Engineer: The target is a YhcH/YjgK/YiaL family protein from Clostridium.

Target sequence: MILDEFKNISRYTPIVKNLENALDFINASGKLSVGRYEFDGGFLMVQDGITNPIEECDFETHIQYIDVQYVLEGSEILVWADKNDLKCTTQYDEKKDAAFYEGKGTIMEAKAGMIYIMFPRDAHKACCHVDMPKRYKKYVIKLPV

Starting minibinder: RREEAFEALVAFRRASPSERRRAARRLLRALRALLPDLDDGRAFIFYSPSQVRYYQRLMRRLERIIAAQ

Computed backbone of the complex, before any changes:
């Protein structure tokens, strides 16, 4: 998994398929409303949401896509683990592109201006808070494995 | 609708025992208005799979709080 600032995201184009296309789309776009946007080689969702309590979040993994997220406003707590260190509680569902897990992981914070990249082995809880709910706005970018 | 859901979540989190049922009713109403998309295949445009699971569990818990004597 990768946690970095958006200004450094081009470092990862050699290891994330079609990331340059996503960056070109972002650079060519102005402000985007909440919704889903297609670009050559992937798609981007704009999400304006509310965090959930960390103890209520499940670890999830994805198989079809690499998950690239860019926090534009607010913040969220992330929890990361290698999925092989967790107990699978829900088998992979192709429609959701998700499997679910339980266990312990490394707690981090993604603030506005930060990006994170989750590969298929990266189990994560996203959109979490420790104490009180928070608002966030972010891009969720899906790129083929 | 997201503004009301946010305010209702904060109110529910802060509610005293005597306010809890009223705060739960407000939150459940706000979530029902926000989440008609949960039964639509488009839910994953707006919410992660984990968020959908959380909101479904939260709504069931709120229903139990409201129904309890």
């Amino acid at each position: 998994m990768i946690l970095d600032e958006f200004k450094n995201i081009s470092r990862y184009t050699p290891i994330v398929k079609n990331l340059e296309n996503a960056l070109d789309f972002i650079n060519a776009s102005g402000k985007l409303s909440v919704g889903r946007y297609e670009f050559d080689g992937g798609f981007l969702m704009v999400q304006d949401g509310i965090t959930n309590p960390i103890e209520e979040c499940d670890f999830e993994t994805h198989i079809q896509y690499i998950d690239v997220q860019y926090v534009l406003e607010g913040s969220e707590i992330l929890v990361w683990a290698d999925k092989n260190d967790l107990k699978c509680t829900t088998q992979y569902d192709e429609k959701k592109d998700a499997a679910f897990y339980e266990g312990k992981g490394t707690i981090m914070e993604a603030k506005a201006g930060m990006i994170y990249i989750m590969f298929p082995r990266d189990a994560h809880k996203a959109c979490c808070h420790v104490d009180m709910p928070k608002r966030y706005k972010k891009y969720v970018i899906k790129l083929p494995v | 609708r997201r503004e009301e859901a946010f305010e209702a979540l904060v109110a529910f989190r802060r509610a005293s025992p005597s306010e809890r049922r009223r705060a739960a009713r407000r939150l459940l109403r706000a979530l029902r208005a926000l989440l008609p998309d949960l039964d639509d295949g488009r839910a994953f445009i707006f919410y992660s799979p984990s968020q959908v699971r959380y909101y479904q569990r939260l709504m069931r818990r709120l229903e139990r709080i409201i129904a309890a004597q």

Analyst: All structures and binding outcomes here are computed predictions, and none comes from an assay.

Engineer: Arg53His/Tyr55Met/Phe46Arg/Arg61Tyr in the binder would impair recognition of the target. True?

Analyst: True, predicted recognition is impaired, so the starting design remains the incumbent. Arg53 forms a salt bridge with target Asp58 and reaches target Thr90 and Phe100; the shorter histidine only hydrogen-bonds to Asp58. Tyr61 loses the bridge to target Glu56, and Met55 has no lasting contact. These losses probably outweigh Arg46's new bridge to target Asp48.

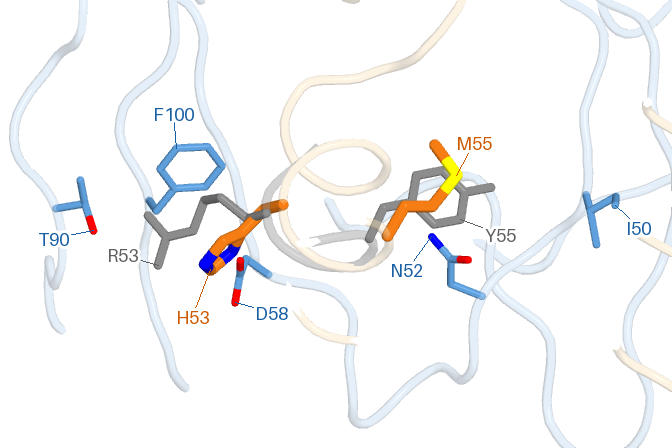
Arg53His and Tyr55Met near target Ile50, Asn52, Asp58, Thr90 and Phe100, with old side chains gray, new ones orange and target residues blue. The close-ups each come from a single predicted structure, whose polar contacts are dashed; a bond that most other predictions lack is treated as absent in the text.

Engineer: After Arg13Lys/Leu34Phe/Phe44Leu/Phe46Tyr, does predicted binding go down?

Analyst: No, it goes up, and this design becomes the incumbent. Lys13 keeps arginine's contacts with the target's Asp131 backbone and Met132, and Leu44 still meets target Lys96. Phe34, on the binder's second helix, now brushes target Asp48, Gly49 and Ile50, while Tyr46 adds a backbone hydrogen bond to target Gln47. The fit may be closer, but no single replacement can take the credit.

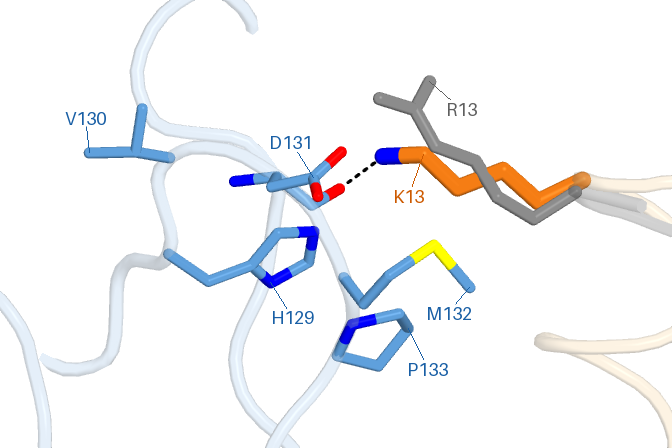
Arg13Lys beside target Asp131, Met132 and Pro133.

Engineer: Can Arg1Ala/Phe34Tyr/Ser50Gly be regarded as beneficial for engaging the target?

Analyst: No, it is predicted to be inconsequential, and the incumbent stays. Tyr34 gains a hydrogen bond to the target's Asp48 backbone. Gly50 gives up serine's side-chain bonds to target Asp58 and Glu60 but retains its backbone bond to Glu60. Gain and loss may cancel. Binder position 1 has no lasting contact either way.

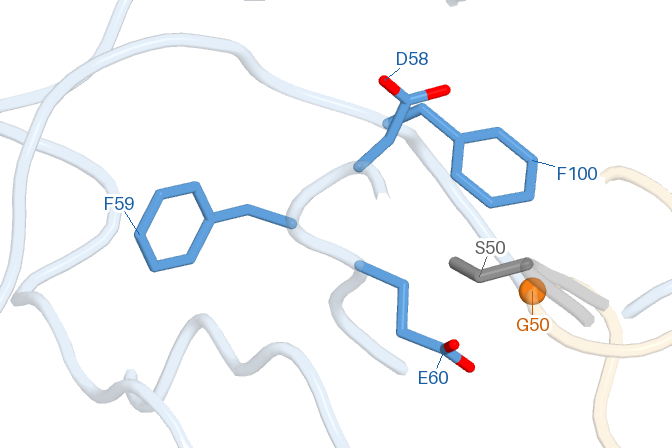
Ser50Gly near target Asp58, Phe59 and Glu60.

Engineer: Evaluate the effect of Glu3Arg/Tyr55Lys/Arg57Leu on affinity.

Analyst: Predicted affinity decreases sharply, so the design is dropped. Glu3, on the binder's first helix, pairs with target Arg135, whereas Arg3 puts positive charge against positive charge. On the fourth helix, Leu57 cannot reproduce arginine's bridge to target Asp58 or its bond to the target's Glu56 backbone. Lys55 stays peripheral. Losing charge complementarity at both ends of the site is the likely cause.

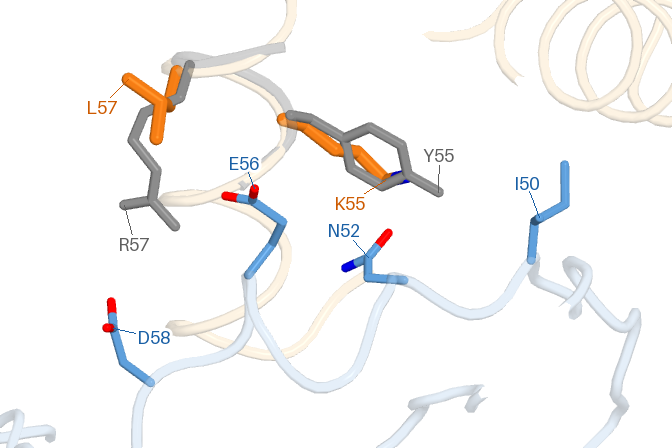
Arg57Leu and Tyr55Lys near target Ile50, Asn52, Glu56 and Asp58.

Engineer: Rank Lys13Arg/Ala33Glu/Tyr46Phe against the incumbent: which binds more strongly?

Analyst: Neither; they look equivalent in the predictions, and the incumbent stays. Arg13 and Phe46 reproduce the contacts of the residues they replace, and Glu33 is off the interface. Restoring these starting residues has no apparent cost, hinting that the earlier gain owes more to Phe34 or Leu44.

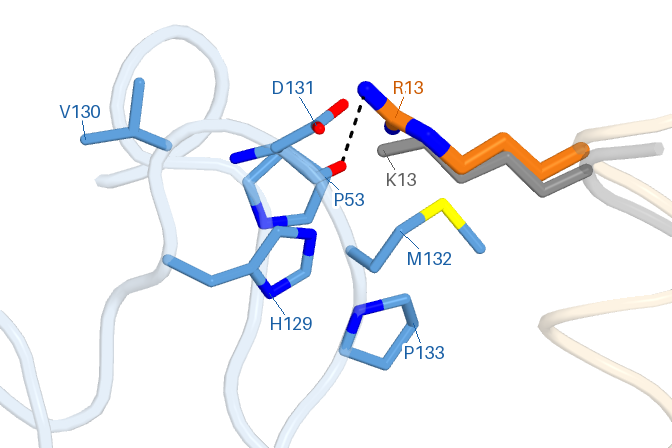
Lys13Arg beside target Asp131, Met132 and Pro133.

Engineer: Is Glu3Leu/Leu44His/Ser48Ala/Arg61Glu worse at binding than the incumbent?

Analyst: Yes, it is predicted to be worse and is set aside. Leu3 and Glu61 forfeit the bridges to target Arg135 and Glu56, respectively. His44 no longer rests against target Lys96, and Ala48 lacks the hydroxyl that bonds to target Glu60. The charge pairs are plausible culprits, though the effects are entangled.

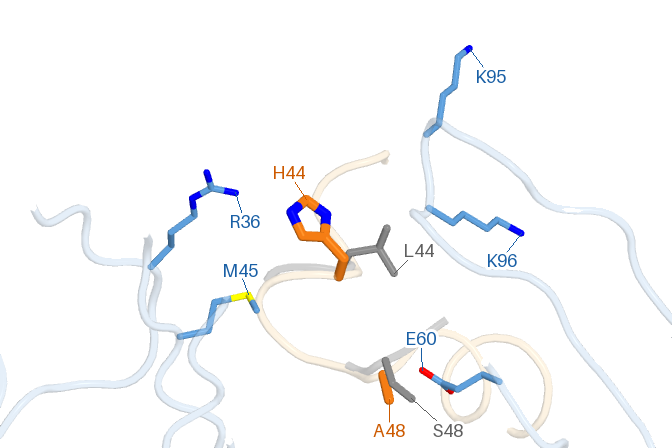
Leu44His and Ser48Ala near target Arg36, Met45, Glu60 and Lys96.

Engineer: Tyr55His would impair recognition. True?

Analyst: Not true; predicted recognition stays steady, and we keep the incumbent. Tyr55 only grazes target Ile50 and Asn52, and histidine still grazes Asn52. This edge position seems to have little to lose from a smaller ring.

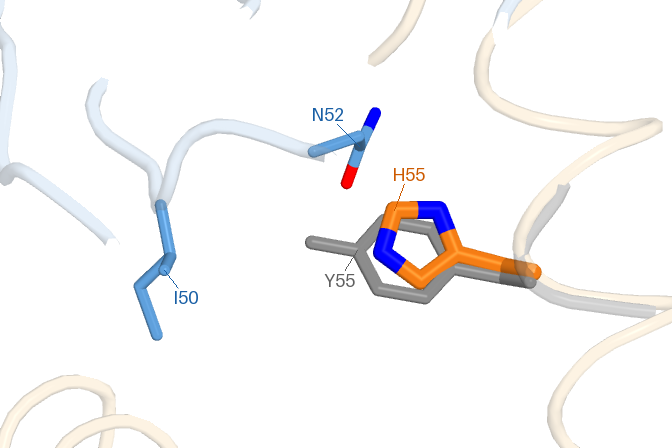
Tyr55His near target Ile50 and Asn52.

Engineer: With Ala5Met/Ile45Trp/Ser50Lys/Tyr54Asn, is binding expected to go down?

Analyst: Yes, the predicted drop is large, so none is kept. Trp45 retains contact with target Arg36 but loses isoleucine's contact with target Gly35 and its backbone bond to target Gln47. Asn54 touches target Cys57, giving up the ring that covers target Asn52, Pro53 and Glu56. Lys50 trades serine's side-chain bonds for packing, and Met5 reaches target Ile50. The added bulk apparently cannot replace the original fit.

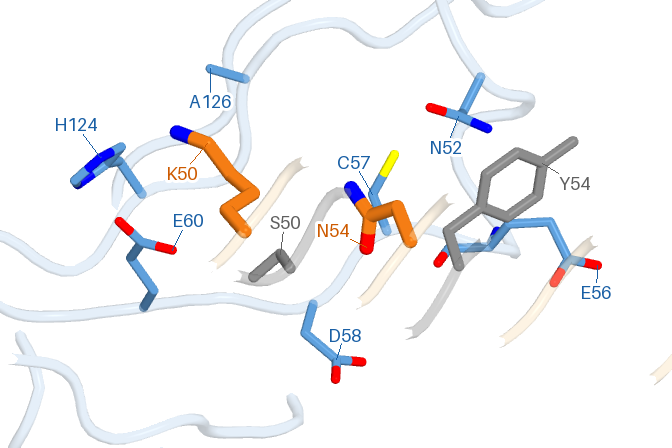
Ser50Lys and Tyr54Asn near target Asn52, Glu56, Cys57, Asp58, Glu60 and Ala126.

Engineer: Does Lys13Leu/Tyr46Leu/Arg57Lys/Arg61Lys count as beneficial?

Analyst: No, it is predicted to be strongly detrimental, and the incumbent holds. Leu13 cannot donate a side-chain hydrogen bond to the target's Asp131 backbone, and Leu46 loses target Val34. Lys57 bridges to target Glu56 instead of Asp58, while Lys61 finds no lasting partner. Charge alone may be insufficient here, since arginine offers more reach and more hydrogen-bond donors.

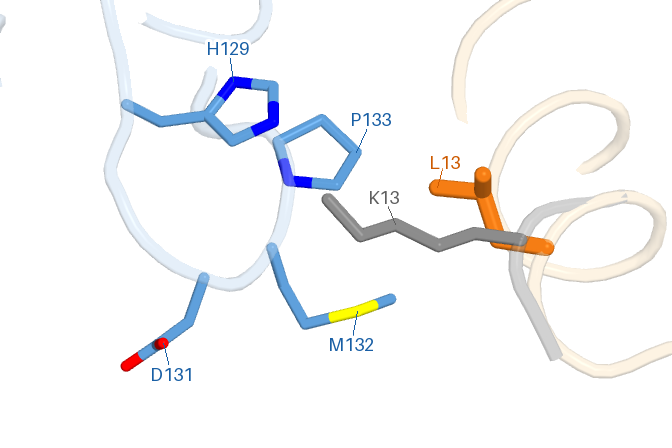
Lys13Leu beside target Asp131, Met132 and Pro133.

Engineer: Evaluate what Glu3Phe/Leu44Ile/Ile45Val/Arg61Lys does to affinity.

Analyst: Computed affinity decreases greatly, and the design is discarded. Val45 preserves isoleucine's contacts and adds target Met45, while Ile44 loosens against target Lys96. Phe3 and Lys61 lose the bridges to target Arg135 and Glu56. That pair of losses again accompanies a decline, making it a stronger suspect than the valine.

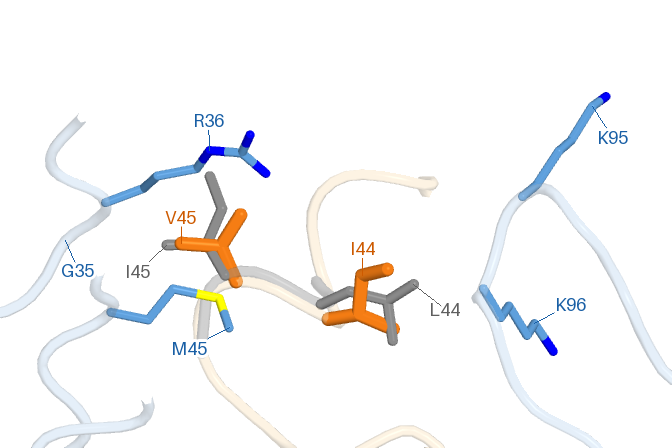
Ile45Val and Leu44Ile near target Gly35, Arg36, Met45 and Lys96.

Engineer: Which binds more strongly, Phe6Ala/Leu9His/Arg14Glu or the incumbent?

Analyst: The incumbent, by prediction, so it stays. Phe6 lies across target Ile50, Pro133, Lys134 and Arg135, and alanine is too small to cover that surface. His9 loses target Pro133, Glu14 loses target Met132, and the binder's unchanged Val10 loses both. The first helix appears to give up much of its nonpolar grip.

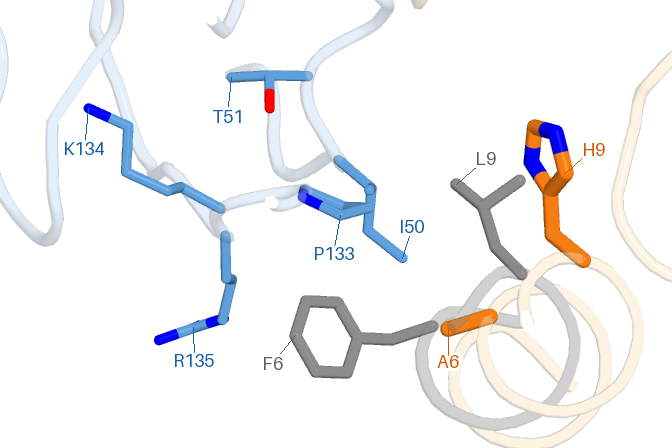
Phe6Ala and Leu9His near target Ile50, Pro133, Lys134 and Arg135.

Engineer: Is Phe6Leu a worse binder than the incumbent?

Analyst: No, they are predicted to be comparable, and Phe6 is retained. Leucine still sits against target Ile50, Pro133 and Arg135, missing only Lys134. This isolated replacement suggests that a sizeable hydrophobic side chain suffices without an aromatic ring.

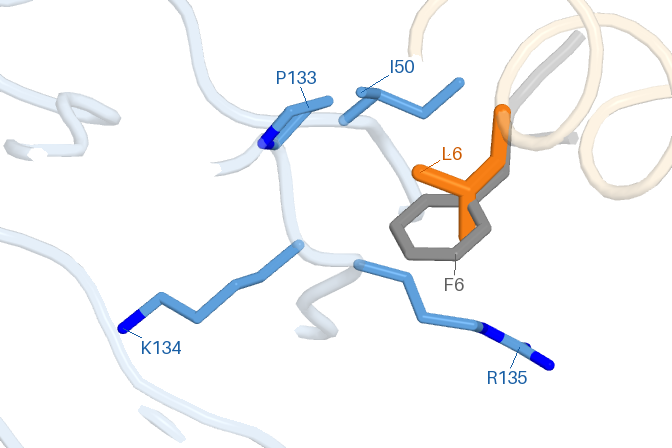
Phe6Leu near target Ile50, Pro133, Lys134 and Arg135.

Engineer: Glu3Asp/Ile45Ser/Ser50Tyr would impair recognition. True?

Analyst: True, modelled recognition suffers, so the incumbent is unchanged. Asp3 keeps the bridge to target Arg135, though with less packing. Ser45 loses target Gly35 and the backbone bond to target Gln47, and Tyr50 loses serine's side-chain bonds. Glycine is tolerated at binder position 50 without those bonds, so any harm there more likely comes from bulk.

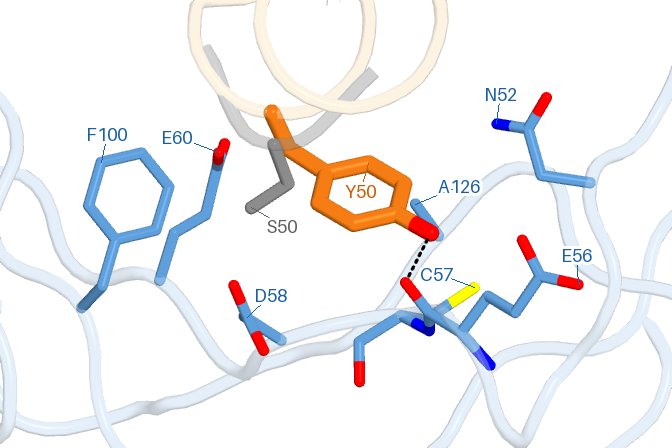
Ser50Tyr near target Glu56, Asp58, Glu60 and Phe100.

Engineer: After Tyr47Phe, does predicted binding fall?

Analyst: No, it rises, and this design is the new incumbent. Removing the hydroxyl from this binder loop residue is the only change, yet both rings merely skim target Gln47. Elsewhere, binder Arg2 loses an unfavorable approach to target Arg135, and binder Ser48 loses its bond to target Glu60. The contacts do not clearly explain the gain.

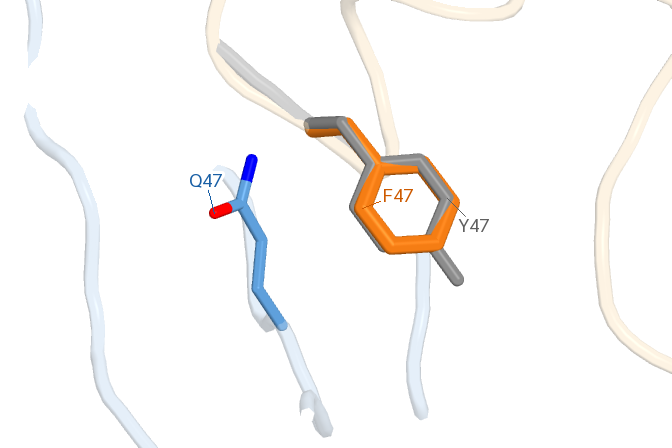
Tyr47Phe beside target Gln47.

Engineer: Can Leu9Ile/Tyr46Phe/Ser48Thr be considered beneficial?

Analyst: No, its predicted effect is negligible, and it is not adopted. Ile9 keeps target Pro133 and adds target Ile50, Phe46 still lies against target Val34, and Thr48 is as marginal to target Glu60 as serine is. These conservative replacements seem to preserve the fit.

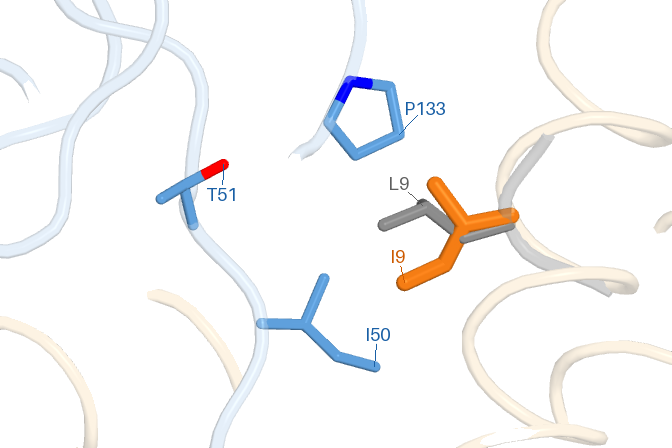
Leu9Ile near target Ile50, Thr51 and Pro133.

Engineer: Evaluate the effect of Glu7Arg/Ala23Met/Ser50Gly/Met59Ile on affinity.

Analyst: There is no discernible effect on predicted affinity, so the incumbent remains. Binder positions 7, 23 and 59 have no lasting target contact before or after. Gly50 again keeps only the backbone bond to target Glu60, supporting the idea that serine's hydroxyl is dispensable.

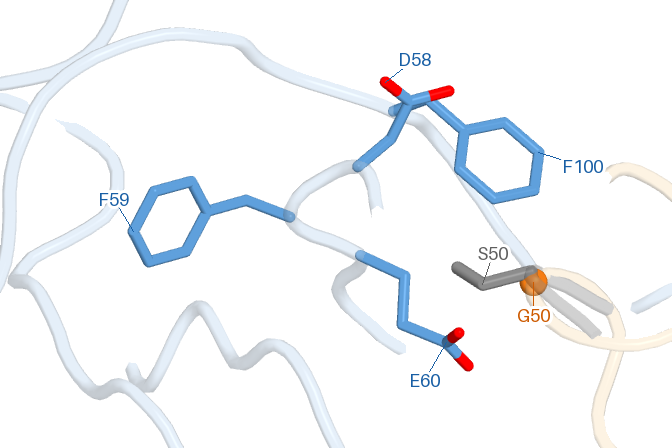
Ser50Gly near target Asp58, Glu60 and Phe100.

Engineer: Rank Arg2Ala/Phe6Tyr/Phe47Asp/Arg61Met against the incumbent.

Analyst: The incumbent is predicted to bind far more strongly and keeps its place. Arg2 stretches along target Asp48, Gly49, Ile50 and Arg135 and bonds to the target's Tyr136 backbone; alanine leaves only faint contact. Met61 loses the bridge to target Glu56. Tyr6 preserves phenylalanine's contacts, and Asp47 remains marginal to target Gln47. The missing arginines are the most visible losses, though charge at position 47 could also matter.

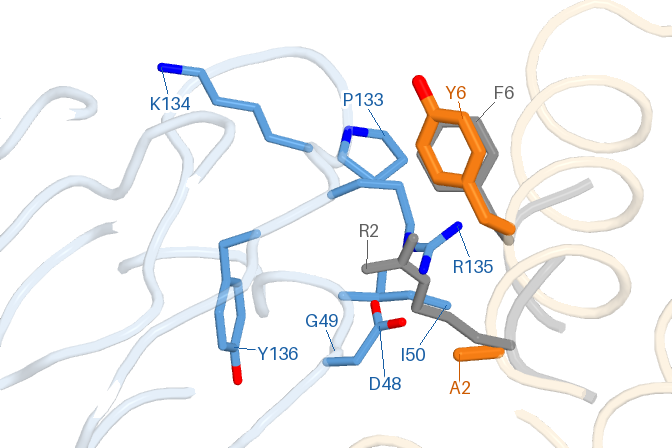
Phe6Tyr and Arg2Ala near target Asp48, Gly49, Ile50, Pro133, Arg135 and Tyr136.

Engineer: Is Phe6Tyr/Val10Arg/Ile45Glu/Phe47Tyr worse than the incumbent?

Analyst: Yes, it is worse in the predictions and is not kept. Tyr6 and Arg10 maintain their predecessors' contacts, including target Pro133. Glu45 touches target Arg36 without forming a salt bridge, and loses target Gly35 and the backbone bond to target Gln47. Tyr47 also undoes an isolated improvement, so positions 45 and 47 may share the blame.

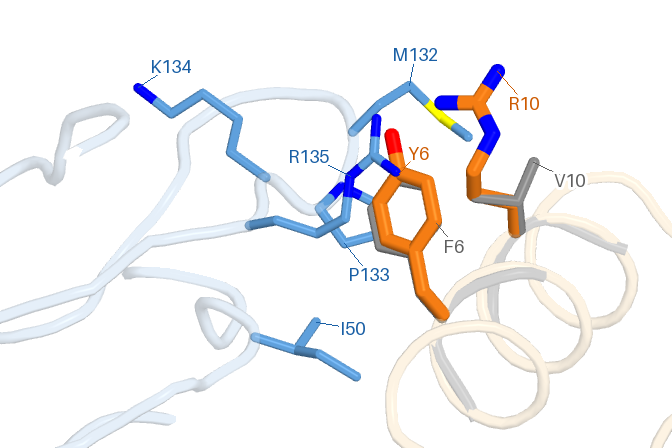
Phe6Tyr and Val10Arg near target Ile50, Met132, Pro133 and Arg135.

Engineer: Arg1Ala/Leu9Thr/Phe47Leu would impair recognition. True?

Analyst: Not true; predicted recognition improves, and this design becomes the incumbent. Ala1 stays off the interface, Thr9 keeps leucine's contact with target Pro133, and Leu47 still only skims target Gln47. Binder Tyr55 gains a hydrogen bond to target Asn52, although binder Arg2 again approaches target Arg135. The contacts leave the cause uncertain.

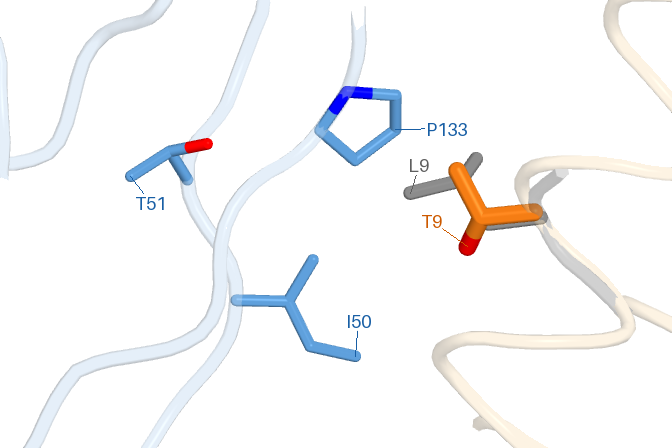
Leu9Thr near target Ile50, Thr51 and Pro133.

Engineer: Which design is best overall?

Analyst: That last one, carrying Arg1Ala/Leu9Thr/Arg13Lys/Leu34Phe/Phe44Leu/Phe46Tyr/Tyr47Leu relative to the start. It is predicted to bind far better than the starting design, with a confidently modelled interface.

Final sequence: AREEAFEATVAFKRASPSERRRAARRLLRALRAFLPDLDDGRALIYLSPSQVRYYQRLMRRLERIIAAQ

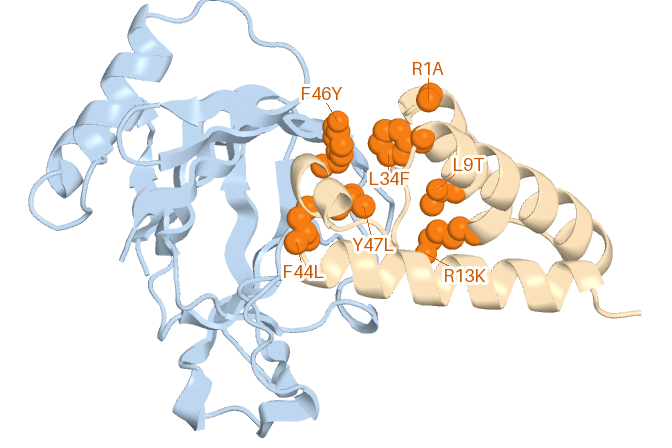
The whole final complex, with the target pale blue, the binder pale orange and side chains that differ from the start as orange spheres.

Engineer: What does this target want from a binder?

Analyst: The predictions favor matched charges at both ends of the site, although the evidence comes from combined replacements. Binder Glu3 pairs with target Arg135, while binder Arg53, Arg57 and Arg61 face the target's acidic Glu56 and Asp58.

On the binder's first helix, they favor a long Arg2, phenylalanine or leucine at 6, and lysine or arginine at 13 to reach the target's Asp131 backbone. Binder Thr9 and Val10 complete the packing around target Met132 and Pro133.

In the middle of the binder, they favor Phe34 and Leu44 together, Ile45 against target Gly35 and Arg36, and an aromatic residue at 46 against target Val34. Phenylalanine or leucine suits position 47 despite its faint contact. On the fourth helix, serine or glycine fits at 50, and Tyr54 covers target Asn52, Pro53 and Glu56.

The predictions disfavor designs that break the salt bridges, even by swapping arginine for lysine, or that shrink binder positions 2 or 6 to alanine. They also weigh against designs with bulk at 50, a polar or oversized residue at 45, or asparagine at 54.